Biochemist: The target is 8-oxo-dGTP diphosphatase from Candidatus Terrybacteria: MLEIVPVIVAAIENREGKLLLMKRAPHKKWAPNVWNIVSGHIEENEEPHTAALREIEEETGLDVTLTQEYPIYDVDYEGKTWRTWAYRFQTAQDAPRLNDEHVAYQWVYADEIYSYEILPIVFEDLKQMGYIS

The starting minibinder is: GEEELARAIEARIEELLRLYREAVGEAGLSEEEARQAMAEFRAGAERLRRAIREHGAGSKVSRSNLSHLEFTLSLMRSKARKYREAQ

The predicted pose of the binder on its target:
Amino acid sequence: MLEIVPVIVAAIENREGKLLLMKRAPHKKWAPNVWNIVSGHIEENEEPHTAALREIEEETGLDVTLTQEYPIYDVDYEGKTWRTWAYRFQTAQDAPRLNDEHVAYQWVYADEIYSYEILPIVFEDLKQMGYIS
Amino acid sequence: GEEELARAIEARIEELLRLYREAVGEAGLSEEEARQAMAEFRAGAERLRRAIREHGAGSKVSRSNLSHLEFTLSLMRSKARKYREAQ
């Protein structure tokens, strides 16, 4: 049995319906220099929704409104089982305020994601949330 | 060079298609689910081929699309293994 790691992922859409992608900084131990969506570990005794809002604030500083929650799913990747709570949010803001964990951002339509260097697990997250098949 | 790498990736795509069909056949899917899974994997293979034509076989876009296919195969193999173990 693989170690179970509880995480959130948050898809943030702007008013045009574009998804926020962010490029991970080169100093990140896990998966440097690739594009992802907001994600992070759920802390001990933390509710998943609270973790999602915390990560959004920390990584983007965006004001968001929750628009959808998805069924919990598990993904086996790199020797762990990532137990994932996935959320979709909207923002009226034009630009995130990135912290030092990311070096760039782009607002993209879902059909554009295949033109970015994205971690394989993020493709599964986007599939689970209905952005891609 | 570019031609050599493109040929190697094309050979890998053909092998991935074969391996994925095998995993799908072992995963306990309905006929409709299996057809859909194969159609989606074939569409992914075509996206990789397009990425190679448009950006080059060594490009970041091509590598990302190849990694996506590899990962998708690994997930289907995991599903097939779990189905076998449940029998």

Structural biologist: Every complex here is a computed model, and every binding outcome is a prediction drawn from it, not a measurement.

Biochemist: The first mutant is E31P. What does that replacement do?

Structural biologist: Glu31, in the binder's second helix, has no stable contact with the target. The replacement is predicted to be neutral, so the starting design remains the parent. Proline makes no stable contact either, which probably explains the indifference.

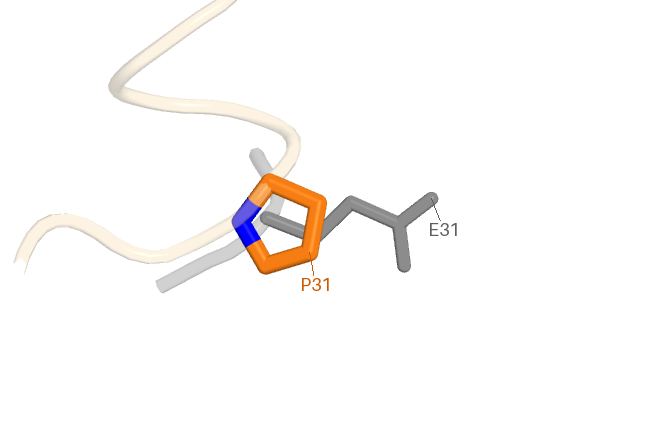
E31P has no target residue near enough to draw; close-ups show the old side chain in gray, the new one in orange and target residues in blue. In every panel, a dashed line is a polar contact in that particular model; a bond that most other predictions lack is treated as absent in the text.

Biochemist: What about K82H, in the third helix?

Structural biologist: Lys82 forms a salt bridge with the target's Asp76. Histidine is predicted to be tolerated, without gain, and is not kept. It only grazes Asp76, while binder Arg63 gains a salt bridge to target Glu117. Either that compensates, or the original bridge contributes little.

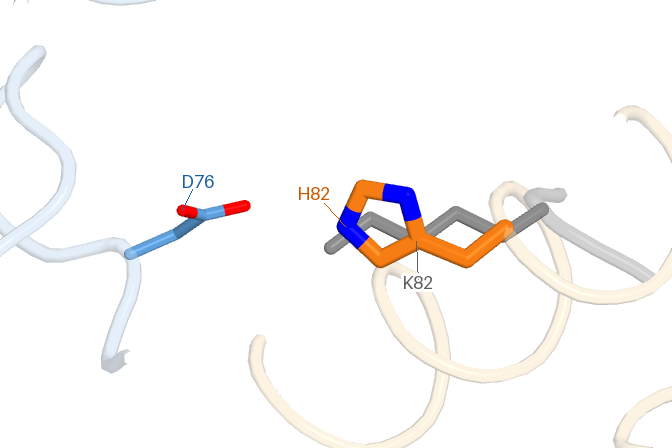
K82H is shown with the target's Asp76.

Biochemist: How does L75F fare?

Structural biologist: Leu75, also in the third helix, rests against target Glu124. Phenylalanine is predicted to diminish binding sharply, so leucine stays. The mutant cannot be placed reliably on the target, leaving no contacts to interpret. The rigid ring may be too bulky here.

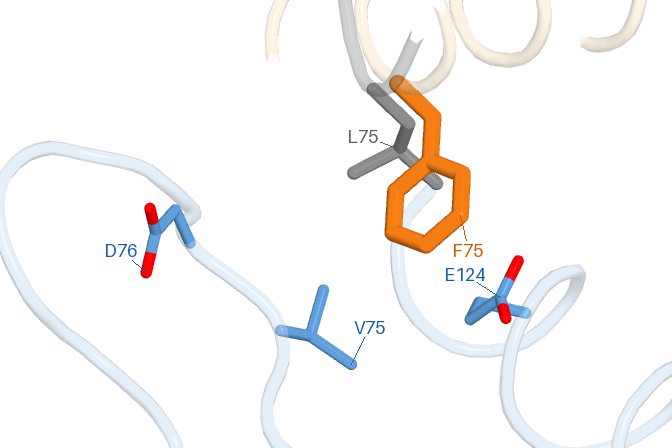
L75F appears beside target residues Val75, Asp76 and Glu124.

Biochemist: And E40W, back in the second helix?

Structural biologist: Glu40 makes a salt bridge with target Lys127 and touches target Ser133. This replacement is predicted to be severely damaging and is dropped. No dependable binding arrangement emerges. Tryptophan removes a negative charge and adds considerable bulk, and either could be responsible.

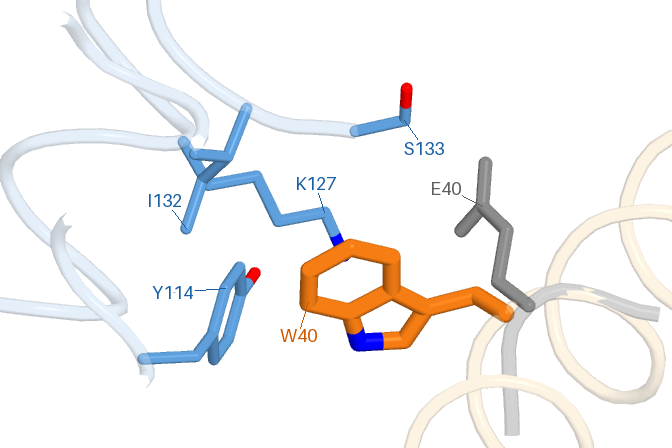
E40W is drawn with the target's Tyr114, Lys127, Ile132 and Ser133.

Biochemist: What happens with H68K?

Structural biologist: His68, in the third helix, lies against the target's Tyr114 and Phe123. Lysine is predicted to be strongly deleterious, and the parent stands. The mutant's placement is uncertain, but a compact ring plausibly suits those aromatic neighbors better than a flexible, charged chain.

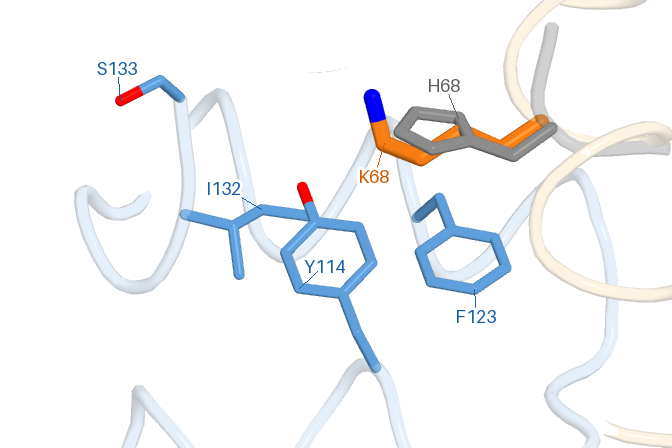
H68K is shown among target residues Tyr114, Phe123, Ile132 and Ser133.

Biochemist: K82I puts a hydrophobic residue in place of the lysine paired with target Asp76. What follows?

Structural biologist: It is predicted to be neutral, so lysine is retained. Isoleucine finds no lasting partner. Binder Ser67 gains contact with target Pro120, while binder His68 loses target Tyr114 and binder Ser78 loses its hydrogen bond to Asp76. Together with K82H, this suggests that the salt bridge is dispensable.

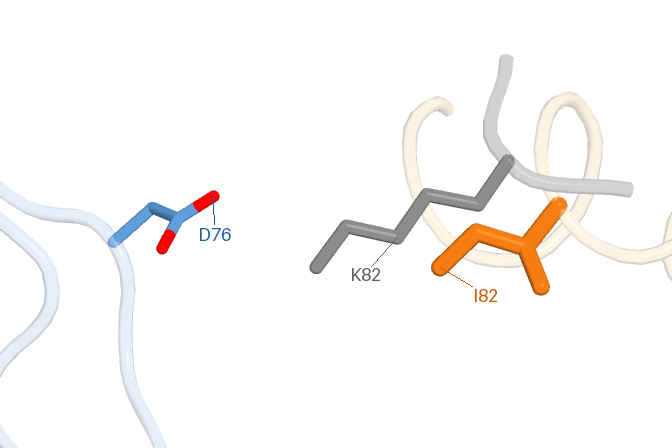
K82I is pictured with target Asp76.

Biochemist: How about L75Y, at the leucine beside target Glu124?

Structural biologist: Tyrosine is predicted to diminish binding and is not adopted. Again there is no trustworthy bound structure. The penalty is smaller than with phenylalanine, but both results suggest that an aromatic ring fits poorly here.

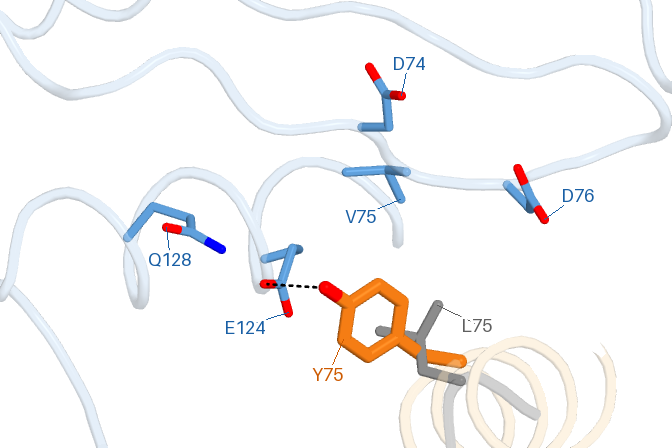
L75Y appears with the target's Asp74, Val75, Asp76, Glu124 and Gln128.

Biochemist: And L75P, at that same leucine?

Structural biologist: Trading its contact with target Glu124 for a proline is predicted to be highly damaging, so the parent is unchanged. The model settles on no reliable complex. Proline lacks the backbone amide hydrogen that helices use for hydrogen bonding, so it may distort the helix facing the target.

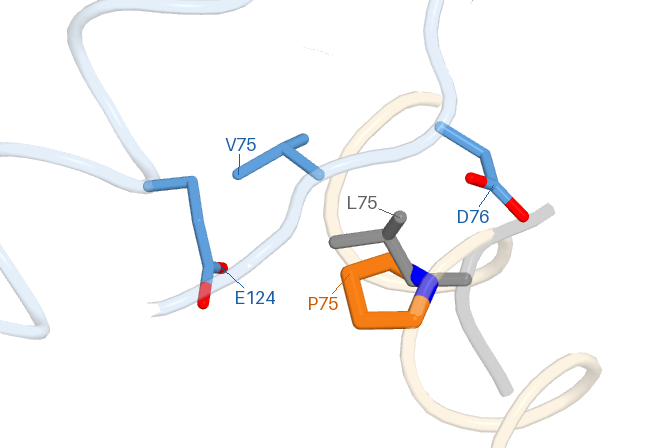
L75P is drawn alongside target Val75, Asp76 and Glu124.

Biochemist: What does K60R do?

Structural biologist: Lys60, in the third helix, touches target Glu117 and sits near the like charge of target Lys23. Arginine is predicted to boost binding, and this mutant becomes the parent. Arg60 keeps the Glu117 contact and adds a salt bridge to it, although binder His68 loses its contact with target Tyr114. The new pairing may help, as may relief from repulsion by Lys23.

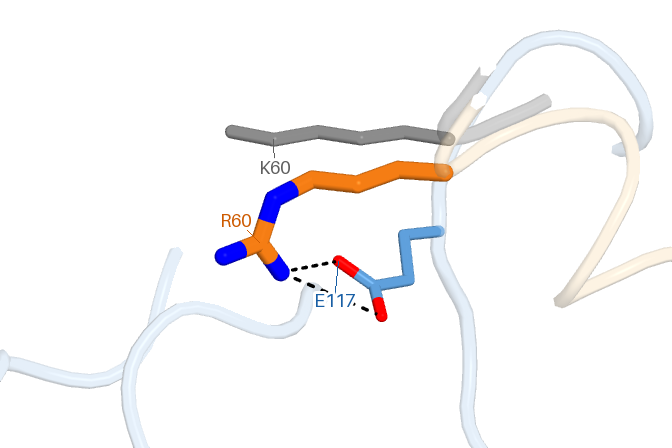
K60R is shown beside the target's Glu117.

Biochemist: On that parent, what comes of L75V?

Structural biologist: Leu75 still leans on target Glu124. Valine is predicted to be deleterious and is set aside. It also touches Glu124, as binder Phe71 now does, so the contacts don't explain the loss. Valine branches right next to the backbone, which generally suits a helix less well.

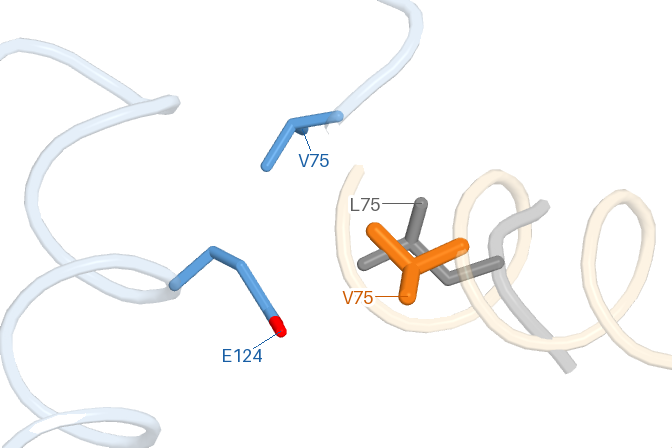
L75V is pictured with target residues Val75 and Glu124.

Biochemist: E40D shortens an acidic side chain by one carbon. Does that matter?

Structural biologist: In this parent, Glu40 touches only target Ser133. Aspartate is predicted to be beneficial and is carried forward with Arg60. It touches the same serine, so the contacts offer no explanation. Considering tryptophan's result too, a small acidic residue may simply be easier to accommodate.

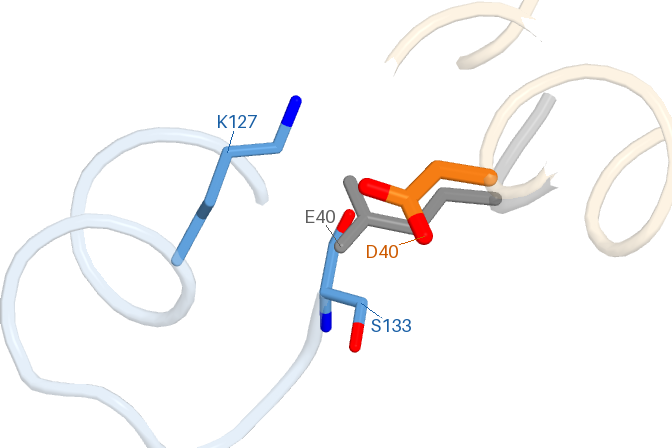
E40D appears with the target's Lys127 and Ser133.

Biochemist: What about R60H, replacing the arginine that bridges to target Glu117?

Structural biologist: That is predicted to diminish binding, so arginine stays. Histidine still touches Glu117, with a hydrogen bond in place of the salt bridge. Binder Phe71 gains contact with target Ile121, and binder Asp40 loses target Ser133. A mostly uncharged histidine may be a weaker partner for the glutamate while finding no alternative contact.

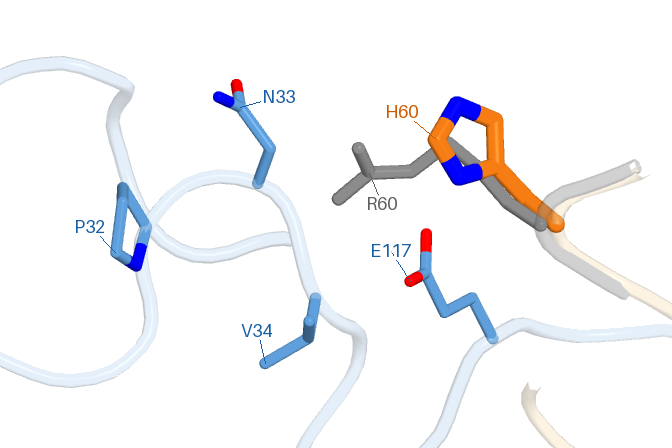
R60H is drawn with target Pro32, Asn33, Val34 and Glu117.

Biochemist: And V61I, next door?

Structural biologist: Val61 sits against target Ser115. Isoleucine is predicted to be tolerated but brings no advantage, and the parent keeps valine. The larger side chain reaches target Tyr116 as well as Ser115, so that extra contact apparently adds little.

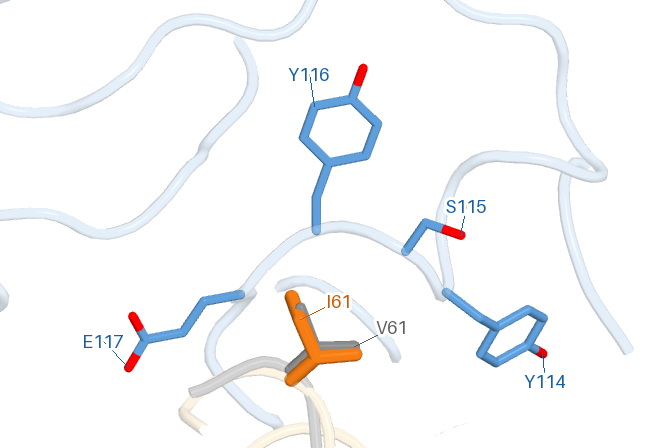
V61I is shown with the target's Tyr114, Ser115, Tyr116 and Glu117.

Biochemist: L75Q puts a polar residue where leucine meets target Glu124. How does it compare?

Structural biologist: The replacement is predicted to be neutral and is not taken forward. Glutamine hydrogen-bonds to the backbone of target Asp76. Binder Lys82 gains a salt bridge to that aspartate, and binder Phe71 gains contacts with target Ile121 and Glu124. Like leucine, glutamine is medium-sized and comfortable in a helix, which may distinguish it from the other replacements here.

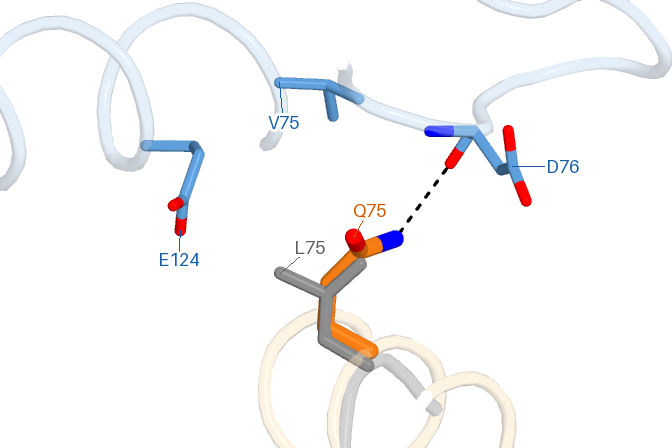
L75Q appears beside target Val75, Asp76 and Glu124.

Biochemist: What is the result of R60V?

Structural biologist: Arg60 lies against target Glu117 and pairs with its charge. Valine is predicted to be highly advantageous, making this mutant the new parent. Val60 rests on target Tyr116 instead. The binder's Ser64 and Asn65 now press against target Tyr114, and its His68 hydrogen-bonds to that tyrosine. Meanwhile, Ser64 loses its contact with Glu117 and its hydrogen bond to the backbone of target Ile118, and binder Asp40 leaves target Ser133. A small nonpolar residue may let the helix settle against the two tyrosines, an arrangement apparently worth more than arginine's salt bridge.

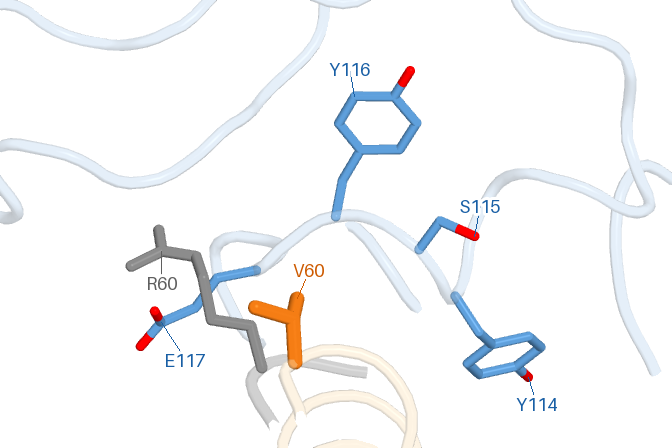
R60V is shown with target Tyr114, Ser115, Tyr116 and Glu117, with the old binder laid onto the new pose.

Biochemist: How does S67F turn out?

Structural biologist: Ser67, in the third helix, only brushes the target's Ile118, Pro120 and Phe123. Phenylalanine is predicted to diminish binding greatly, so serine stays. Despite those hydrophobic neighbors, the ring makes no persistent contact. Binder Val60 shifts from target Tyr116 to Glu117. Target Tyr114 loses its contact with binder Ser64 and its hydrogen bond with binder His68, though its backbone gains one with binder Asn65. The ring probably lacks room and displaces the helix.

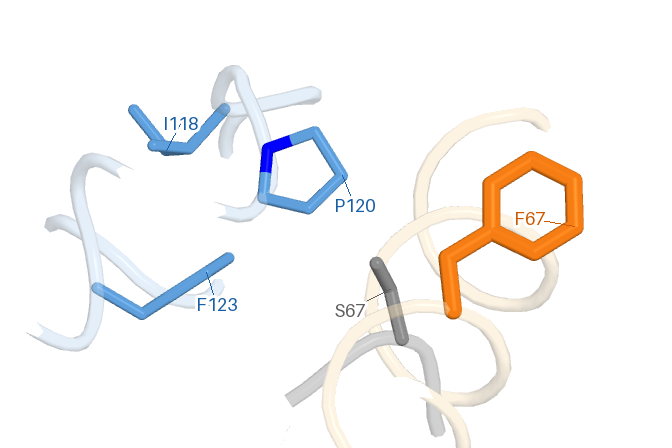
S67F is pictured with the target's Ile118, Pro120 and Phe123.

Biochemist: Which design is best overall?

Structural biologist: The one carrying E40D and K60V, the latter reached by way of arginine. It is predicted to bind far better than the starting design, and its interface is modeled with confidence. Its sequence is: GEEELARAIEARIEELLRLYREAVGEAGLSEEEARQAMADFRAGAERLRRAIREHGAGSVVSRSNLSHLEFTLSLMRSKARKYREAQ

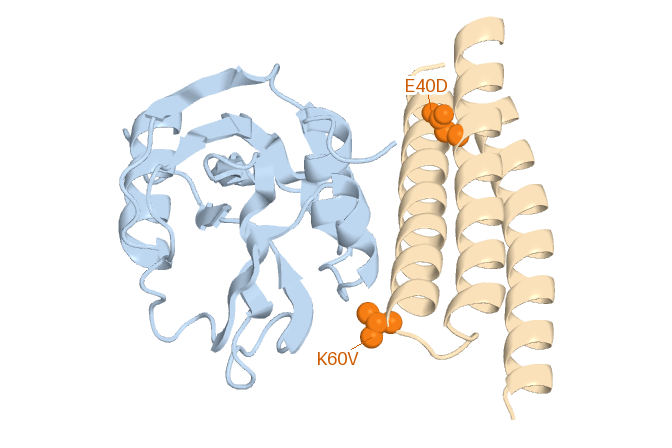
The whole final complex is shown with the target in pale blue, the binder in pale orange and the side chains that differ from the start as orange spheres.

Biochemist: So what does this target want from a binder?

Structural biologist: The predictions favor a helix lying along the target's stretch from Tyr114 to Glu124 and reaching its Asp76 and Tyr77. At binder position 60, they prefer a small hydrophobic valine against target Tyr116 over the charged or polar residues tried. They favor histidine over lysine at 68, where the ring meets target Tyr114, Phe123 and Ile132. Position 75 suits a medium-sized, helix-friendly leucine or glutamine, and 67 suits a small serine. Aspartate is preferred at 40, though it has no stable contact in the final complex.

Other binder residues carry the modeled interface but are never varied, so their preferences are less certain. Arg47, Ser64 and Asn65 gather around target Tyr114, Arg63 pairs with target Glu117, and Ser78 hydrogen-bonds to target Asp76. The aromatic ring of Phe71 lies against target Tyr77, Pro120, Ile121 and Glu124.

There is latitude at binder positions 31, 61 and 82. The predictions argue against aromatic rings, proline or valine at 75, tryptophan at 40 and phenylalanine at 67. Overall, they appear to favor a close fit against the target's Tyr114 and Tyr116 over added bulk or any one salt bridge.